The site on this bacterial YqgF/RNase H-like domain-containing protein posed a problem of mixed chemistry. Its largely helical surface carried aromatic and aliphatic side chains alongside polar and charged ones, so a binder had to cover greasy patches without leaving polar groups short of partners. All structures and outcomes here were computed rather than measured, so every effect on binding is a prediction.

The target sequence was: MDYAGDSLMVPGFVLAVDPGTSKMGWALVDSLGKAHAQGIIRMDGWTGELGRTLAGREIAVVVIGNGTNRSNMEEELSRLLPETTLAVVDEKESTVEAWQLKRREEAGGNPFRQFTFMLGQMFSPVPVDDYAARVLAERFLKKRDAGRIEDRRQ

The starting design, a 77-residue minibinder, was: MTKKQRIAELEKKVHLHHVMNQDSINLRENVKKEAKELGAKKLKKQYEDLAKSIGIDIPKHKKKIKRLEKKLEELKQ

Structure prediction before any mutation:
Amino acid sequence: MDYAGDSLMVPGFVLAVDPGTSKMGWALVDSLGKAHAQGIIRMDGWTGELGRTLAGREIAVVVIGNGTNRSNMEEELSRLLPETTLAVVDEKESTVEAWQLKRREEAGGNPFRQFTFMLGQMFSPVPVDDYAARVLAERFLKKRDAGRIEDRRQ
Amino acid sequence: MTKKQRIAELEKKVHLHHVMNQDSINLRENVKKEAKELGAKKLKKQYEDLAKSIGIDIPKHKKKIKRLEKKLEELKQ
């Protein structure tokens, strides 16, 4: 697979997107897995809003889940980032992992805070689409690292 | 929003509530296990009270799942 080869070596971001029906999650994750920015964008006019969010940032790869709402978004992402490789990642259980990731970040290991977070989600659910995008980025990075190990053996 | 998209969203919510319910059960079991291992009177009681509170909320997920599944059945007809 070939990606932009003319640039001086500058670390770029993984842009992960999690498409939904009314909204999408996005995350910018560096090559070490650290999230630098994340958010949720309404599907109405998402390309313009995402384009503004990405302005001035180098995107090394775009990661999208393999879900049912993917195909139109892939086409628009290719127009928005024509020189950037697009990778598809399995999104099975990504919402569950996103919820668990958000809980871990907000509550840590404290069982009283974990319960408070769970109560909040039951009565007033907060979207986790941005954390789902982070999960997709993490899956891509893990698969990339596993492929590098396998390639060295061969 | 299409009927197919609405069905998919409801199915996703049902699954999430199943996961939340299982996570609540797991937390309650861990809290009960830790309470048994604690000798300290005050902290042990706090963990026991927390386990009771988690247990009261577990059936609420089951009620939400039933409601969402009824909506799914009606929508699919």

The binder presented two helices. The first ran past the target's Thr21, Glu93, Val96 and Trp99, formed a salt bridge from its own Asp23 to the target's Arg103, and continued toward Met118. The second lay across the target's Pro111, Phe112, Phe115 and Met122. Each trial was built on the current lead, initially this design, and compared with it.

In trial 1, Lys60→Pro was predicted to weaken the interaction. The binder's Lys60, in the second helix, had rested against the target's Met122, and the variant could not be placed with confidence. Proline lacks the amide hydrogen needed for helical hydrogen bonding, so a disturbed backbone was a plausible cause. The starting design remained the lead.

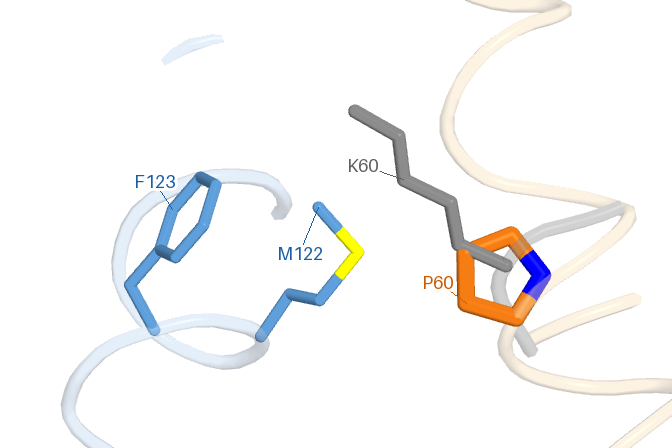
Lys60→Pro beside the target's Met122 and Phe123, with the old side chain in gray, the new one in orange and target residues in blue. The close-ups each come from a single predicted structure, whose polar contacts are dashed; the description keeps to bonds found in a majority of the models.

Following Leu27→Pro + Tyr47→His in trial 2, the modelled complex was far less stable. The binder's Leu27, in the first helix, had lain against the target's Pro111, Gln114, Phe115 and Met118, while Tyr47, in the second, had covered Pro111 and Phe112. No reliable binding mode emerged. Either a helical proline or a smaller, more polar ring could have been responsible, and both were discarded.

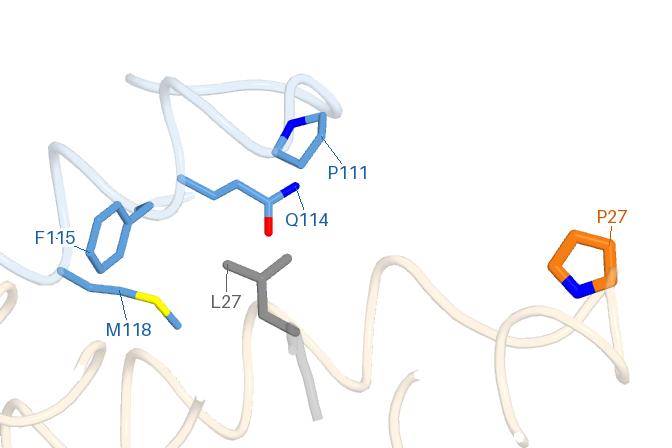
Leu27→Pro with the target's Pro111, Gln114, Phe115 and Met118.

For Asp57→Tyr in trial 3, the predicted outcome was a large gain. The aspartate, in the binder's second helix, had held a charge against the target's nonpolar Phe115 and Met122. Tyrosine kept those neighbors and also reached Leu119. The likely benefit was twofold: an aromatic ring covered more hydrophobic surface, and a carboxylate no longer had to shed water there. Contacts shifted elsewhere too, with the binder's Met20 reaching the target's Met122. This variant became the current lead.

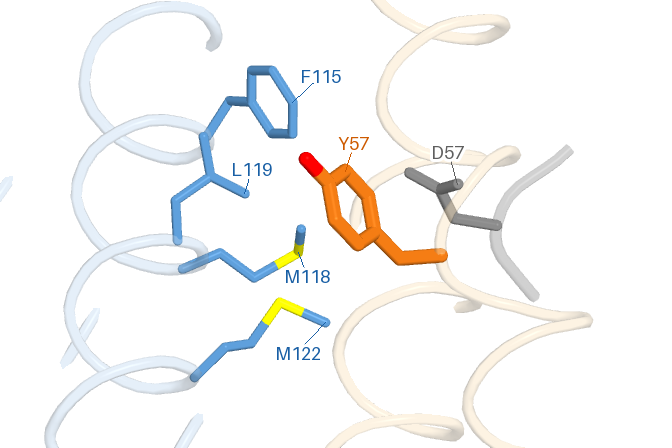
Asp57→Tyr with the target's Phe115, Met118, Leu119 and Met122.

With Leu50→Tyr + Tyr57→Asn in trial 4, engagement was expected to be severely impaired. The binder's Leu50 had sat among the target's Pro111, Phe112 and Phe115, and the variant had no dependable docked position. Tyrosine may have crowded that spot, while asparagine gave up the ring that had just helped at 57. Their effects could not be separated, and neither was kept.

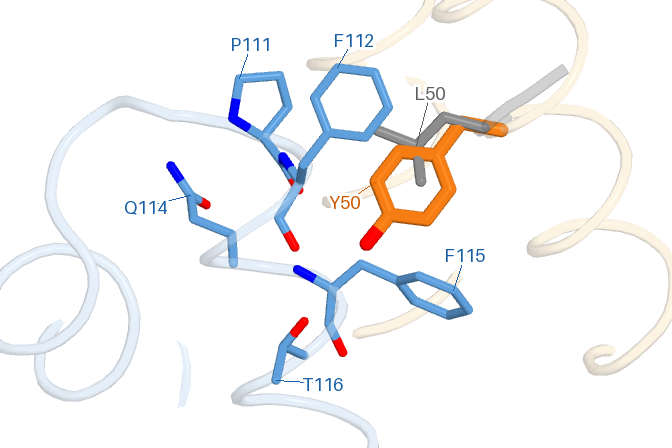
Leu50→Tyr with the target's Pro111, Phe112, Gln114, Phe115 and Thr116.

For Val19→Ser in trial 5, the computed verdict was favorable. The valine, in the binder's first helix, had touched the target's Thr95, Val96 and Trp99, whereas serine touched only Val96. The binder's His15 regained a hydrogen bond to the target's Glu93, while its Met20 and Asp23 moved off Trp99. A smaller side chain may have let the helix settle differently, though the contacts gave no clear explanation. Ser19 joined Tyr57 in the current lead.

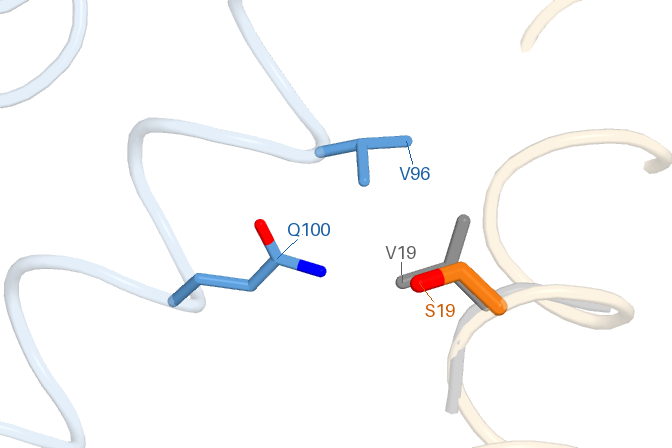
Val19→Ser with the target's Val96 and Gln100.

In trial 6, the Ile54→Met variant lost a great deal of predicted binding strength. Both side chains reached from the binder's second helix to the target's Phe115, but the binder's Leu27 lost its contact with that ring. With these neighbors, exchanging a compact, branched side chain for a longer, flexible one may have unsettled the packing. Ile54 stayed.

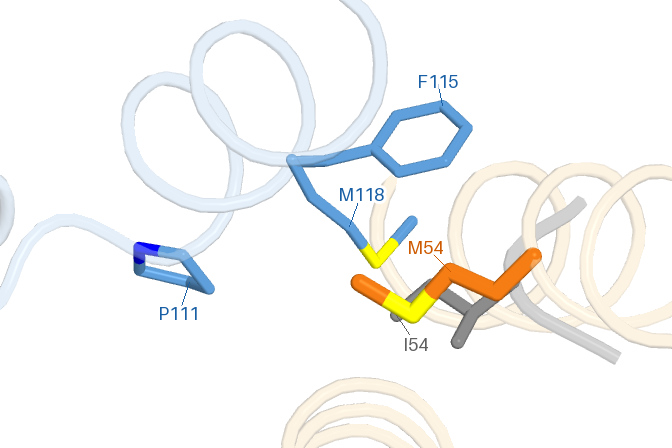
Ile54→Met with the target's Pro111, Phe115 and Met118.

After Ser53→Lys in trial 7, the modelled complex was about equally stable. Either residue at this second-helix position touched the target's Phe115. Lysine could presumably lay its methylenes near the ring and leave its charge in water. The lead did not change.

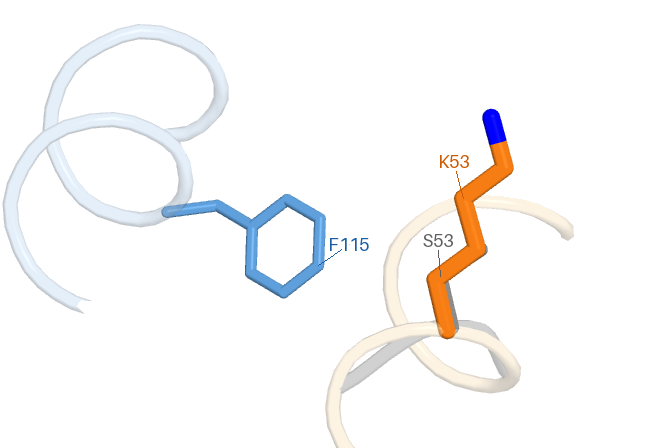
Ser53→Lys beside the target's Phe115.

The predicted result of Leu16→Gln + Lys60→Thr in trial 8 was a large loss. The binder's Leu16, in the first helix, had packed against the target's Val96 and Trp99, but glutamine met only Thr95. Threonine at 60 still touched the target's Met122. Lost hydrophobic packing at 16 was the more visible change, although threonine also suits helices poorly, and neither was tested alone. Both were dropped.

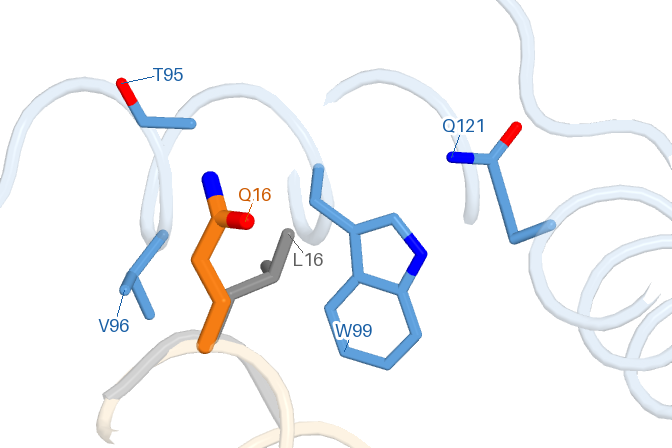
Leu16→Gln with the target's Thr95, Val96, Trp99 and Gln121.

With Ser19→Val + Ser24→Leu in trial 9, predicted engagement was preserved. Valine, like serine, contacted the target's Val96. Further along the first helix, Ser24 had only grazed the target's Met118, whereas leucine reached Phe115, Met118 and Met122. The added packing brought no net benefit, and this pair alone could not show whether opposing effects had cancelled. The current lead stood.

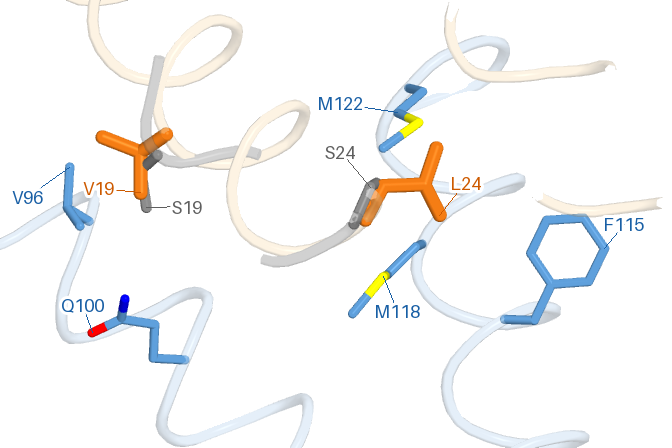
Ser19→Val + Ser24→Leu with the target's Val96, Gln100, Phe115, Met118 and Met122.

The computed verdict on Ser24→Pro in trial 10 was strongly unfavorable. Proline did pack against the target's Met118, but the binder's Tyr57 lost touch with the target's Phe123. A proline within the first helix probably distorted the backbone at a cost that local packing could not repay. It was not retained.

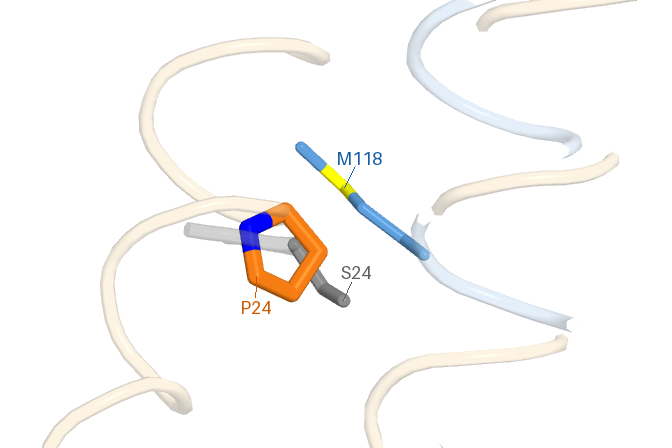
Ser24→Pro beside the target's Met118.

In trial 11, Ser24→Leu alone matched the predicted strength of the current lead. Leucine again met the target's Phe115, Met118 and Met122, and hydrogen bonds appeared from the binder's Asp23 to the target's Gln100 and from its Lys64 to the backbone of Met122. These additions did not improve the outcome, so Ser24 stayed. The resemblance to trial 9 also suggested that serine and valine at 19 differed little once Leu24 was present.

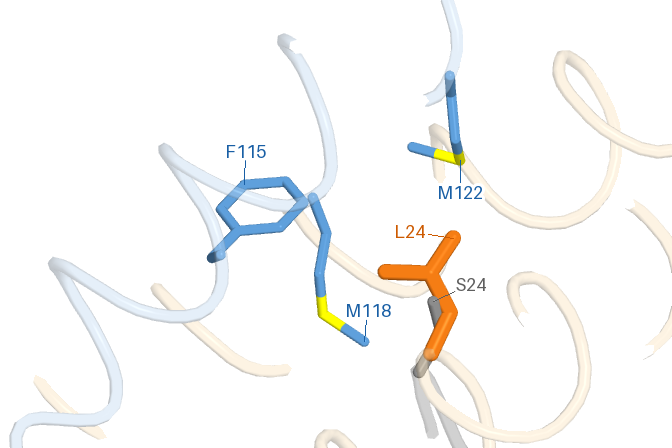
Ser24→Leu with the target's Phe115, Met118 and Met122.

Following Lys13→Gln in trial 12, the computed stability of the complex was essentially unchanged. Neither residue at this first-helix position made a lasting contact with the target, so removing the charge apparently mattered little. The binder's distant Gln46 picked up the target's Phe112, but the lead was not replaced.

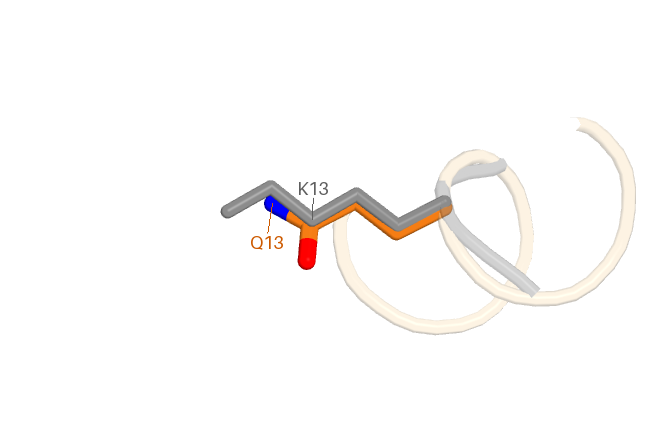
Lys13→Gln, with no target residue near enough to be drawn.

For His18→Asn in trial 13, the predicted outcome was a wash. This first-helix position likewise had no persistent partner on the target, and one polar side chain seemed to serve as well as the other. His18 remained.

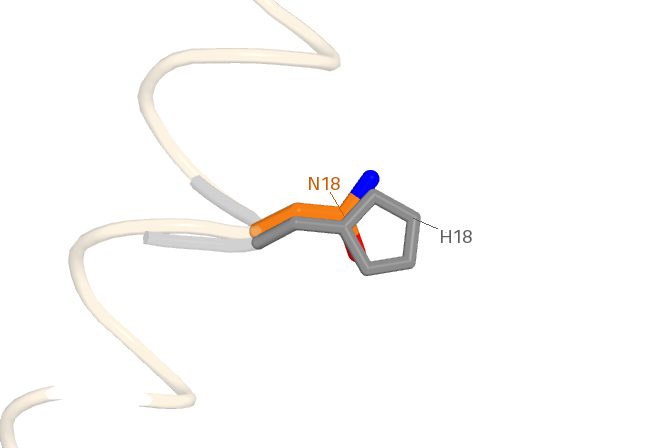
His18→Asn, with no target residue close enough to show.

With Leu27→Phe in trial 14, engagement was expected to be impaired. Phenylalanine kept leucine's neighbors on the target: Pro111, Gln114, Phe115 and Met118. Along the same helix, the binder's Met20 gained the target's Trp99 as Leu16 lost it, and Asp23 hydrogen-bonded to the target's Gln100. The larger, rigid ring may have nudged the helix, though these contacts did not clearly account for the loss. Leu27 was kept.

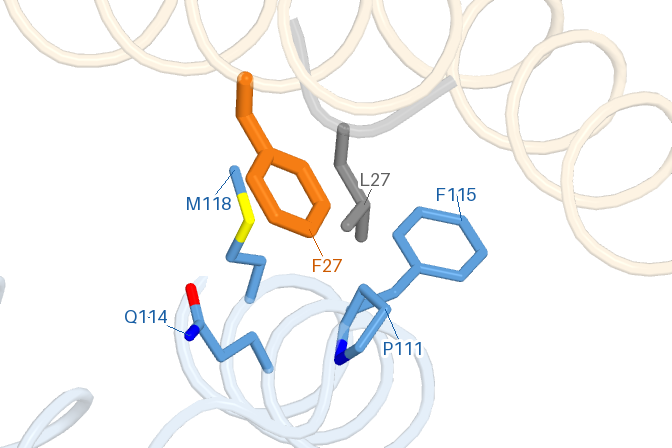
Leu27→Phe with the target's Pro111, Gln114, Phe115 and Met118.

The modelled verdict on Ser24→Val in trial 15 was neutral. Valine packed against the target's Met118 without leucine's longer reach. The hydrogen bonds seen in trial 11 reappeared, while the binder's Ser53 left the target's Phe115. Extra nonpolar surface at 24 was again tolerated without reward, and the lead held.

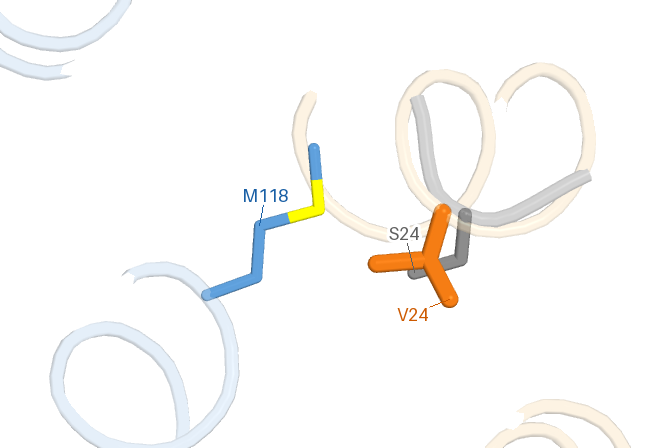
Ser24→Val beside the target's Met118.

In trial 16, the Ser24→Leu + Ile54→Met variant gained predicted strength over the current lead. Leu24 covered the target's Phe115, Met118 and Met122, and Met54 met Phe115 from the other helix. The binder's Leu27 withdrew from the target's Pro111, Gln114 and Phe115, while its Met1 and Glu9 engaged the target's Thr21. Separately, Leu24 had been neutral and Met54 very damaging, so the gain belonged to the combination. Leu27 had left Phe115 in trial 6 too, and one reading was that Leu24 now supplied the missing cover for that ring. Both substitutions entered the current lead.

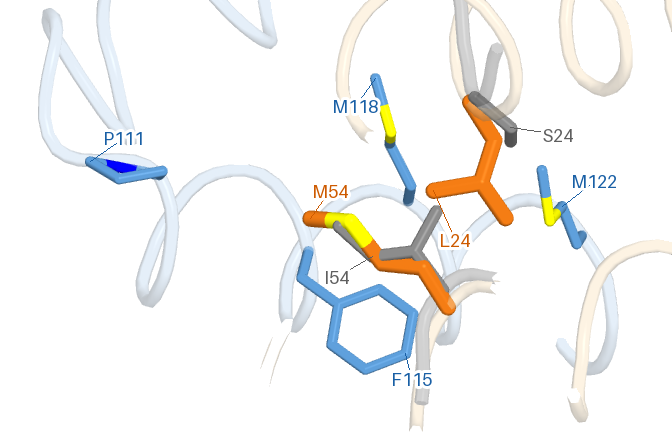
Ser24→Leu + Ile54→Met with the target's Pro111, Phe115, Met118 and Met122.

After Leu24→Met in trial 17, the complex was predicted to be about as stable as before. Methionine touched the same Phe115, Met118 and Met122 on the target, and the binder's His61 gained Phe123. Either hydrophobic side chain seemed able to fill the space, and Leu24 was retained.

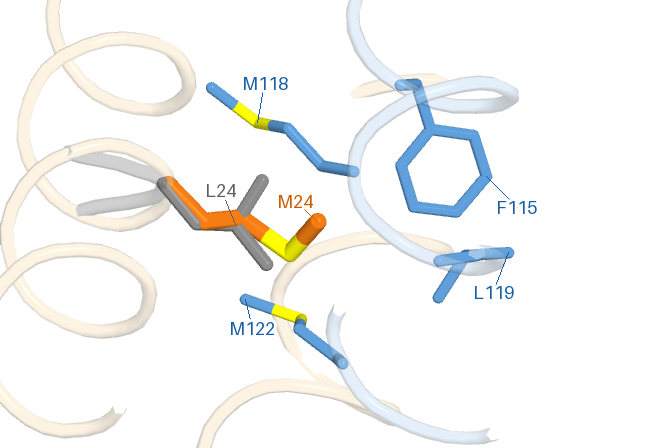
Leu24→Met with the target's Phe115, Met118, Leu119 and Met122.

The computed outcome of Tyr47→Val in trial 18 was a large loss. The binder's tyrosine had covered the target's Pro111 and Phe112, whereas valine made no sustained contact. The binder's Val31 and Gln46 also came away from Pro111 and Phe112, respectively. Valine was probably too short to replace the ring, loosening that end of the interface. Tyr47 stayed.

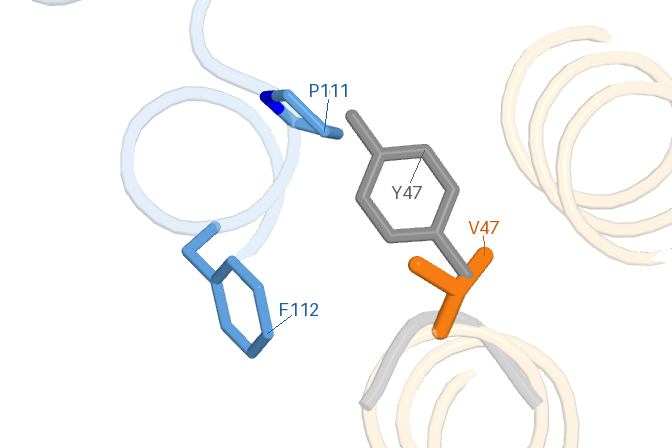
Tyr47→Val with the target's Pro111 and Phe112.

The best design overall was therefore that of trial 16, carrying Val19→Ser + Ser24→Leu + Ile54→Met + Asp57→Tyr. It was predicted to bind far better than the starting design, with a confidently modelled interface.

Its sequence was: MTKKQRIAELEKKVHLHHSMNQDLINLRENVKKEAKELGAKKLKKQYEDLAKSMGIYIPKHKKKIKRLEKKLEELKQ

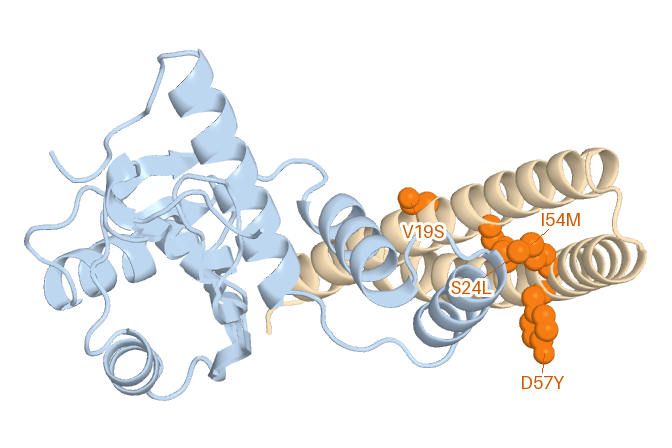
The whole final complex, with the target in pale blue, the binder in pale orange and the side chains that differ from the start as orange spheres.

The predictions favored, above all, well-fitted hydrophobic cover for the target's surface from Pro111 to Phe123. On the binder, that meant tyrosine rather than aspartate at 57, against the target's Phe115 and Leu119, and a ring at 47, over Pro111 and Phe112. Leucine was preferred to phenylalanine at 27, and methionine at 54 was favored only with leucine or methionine at 24. The binder's Leu16 and Leu50 looked worth keeping, though each was changed only in a pair. Serine at 19 helped in one setting, while 13, 18 and 53 accepted the polar replacements tried. The binder's Glu9, His15 and Asp23 supplied polar links to the target's Thr21, Glu93 and Arg103, but were never varied. The models argued against proline within either helix, against shrinking the aromatic anchors, and against judging a side chain near the target's Phe115 apart from its neighbors.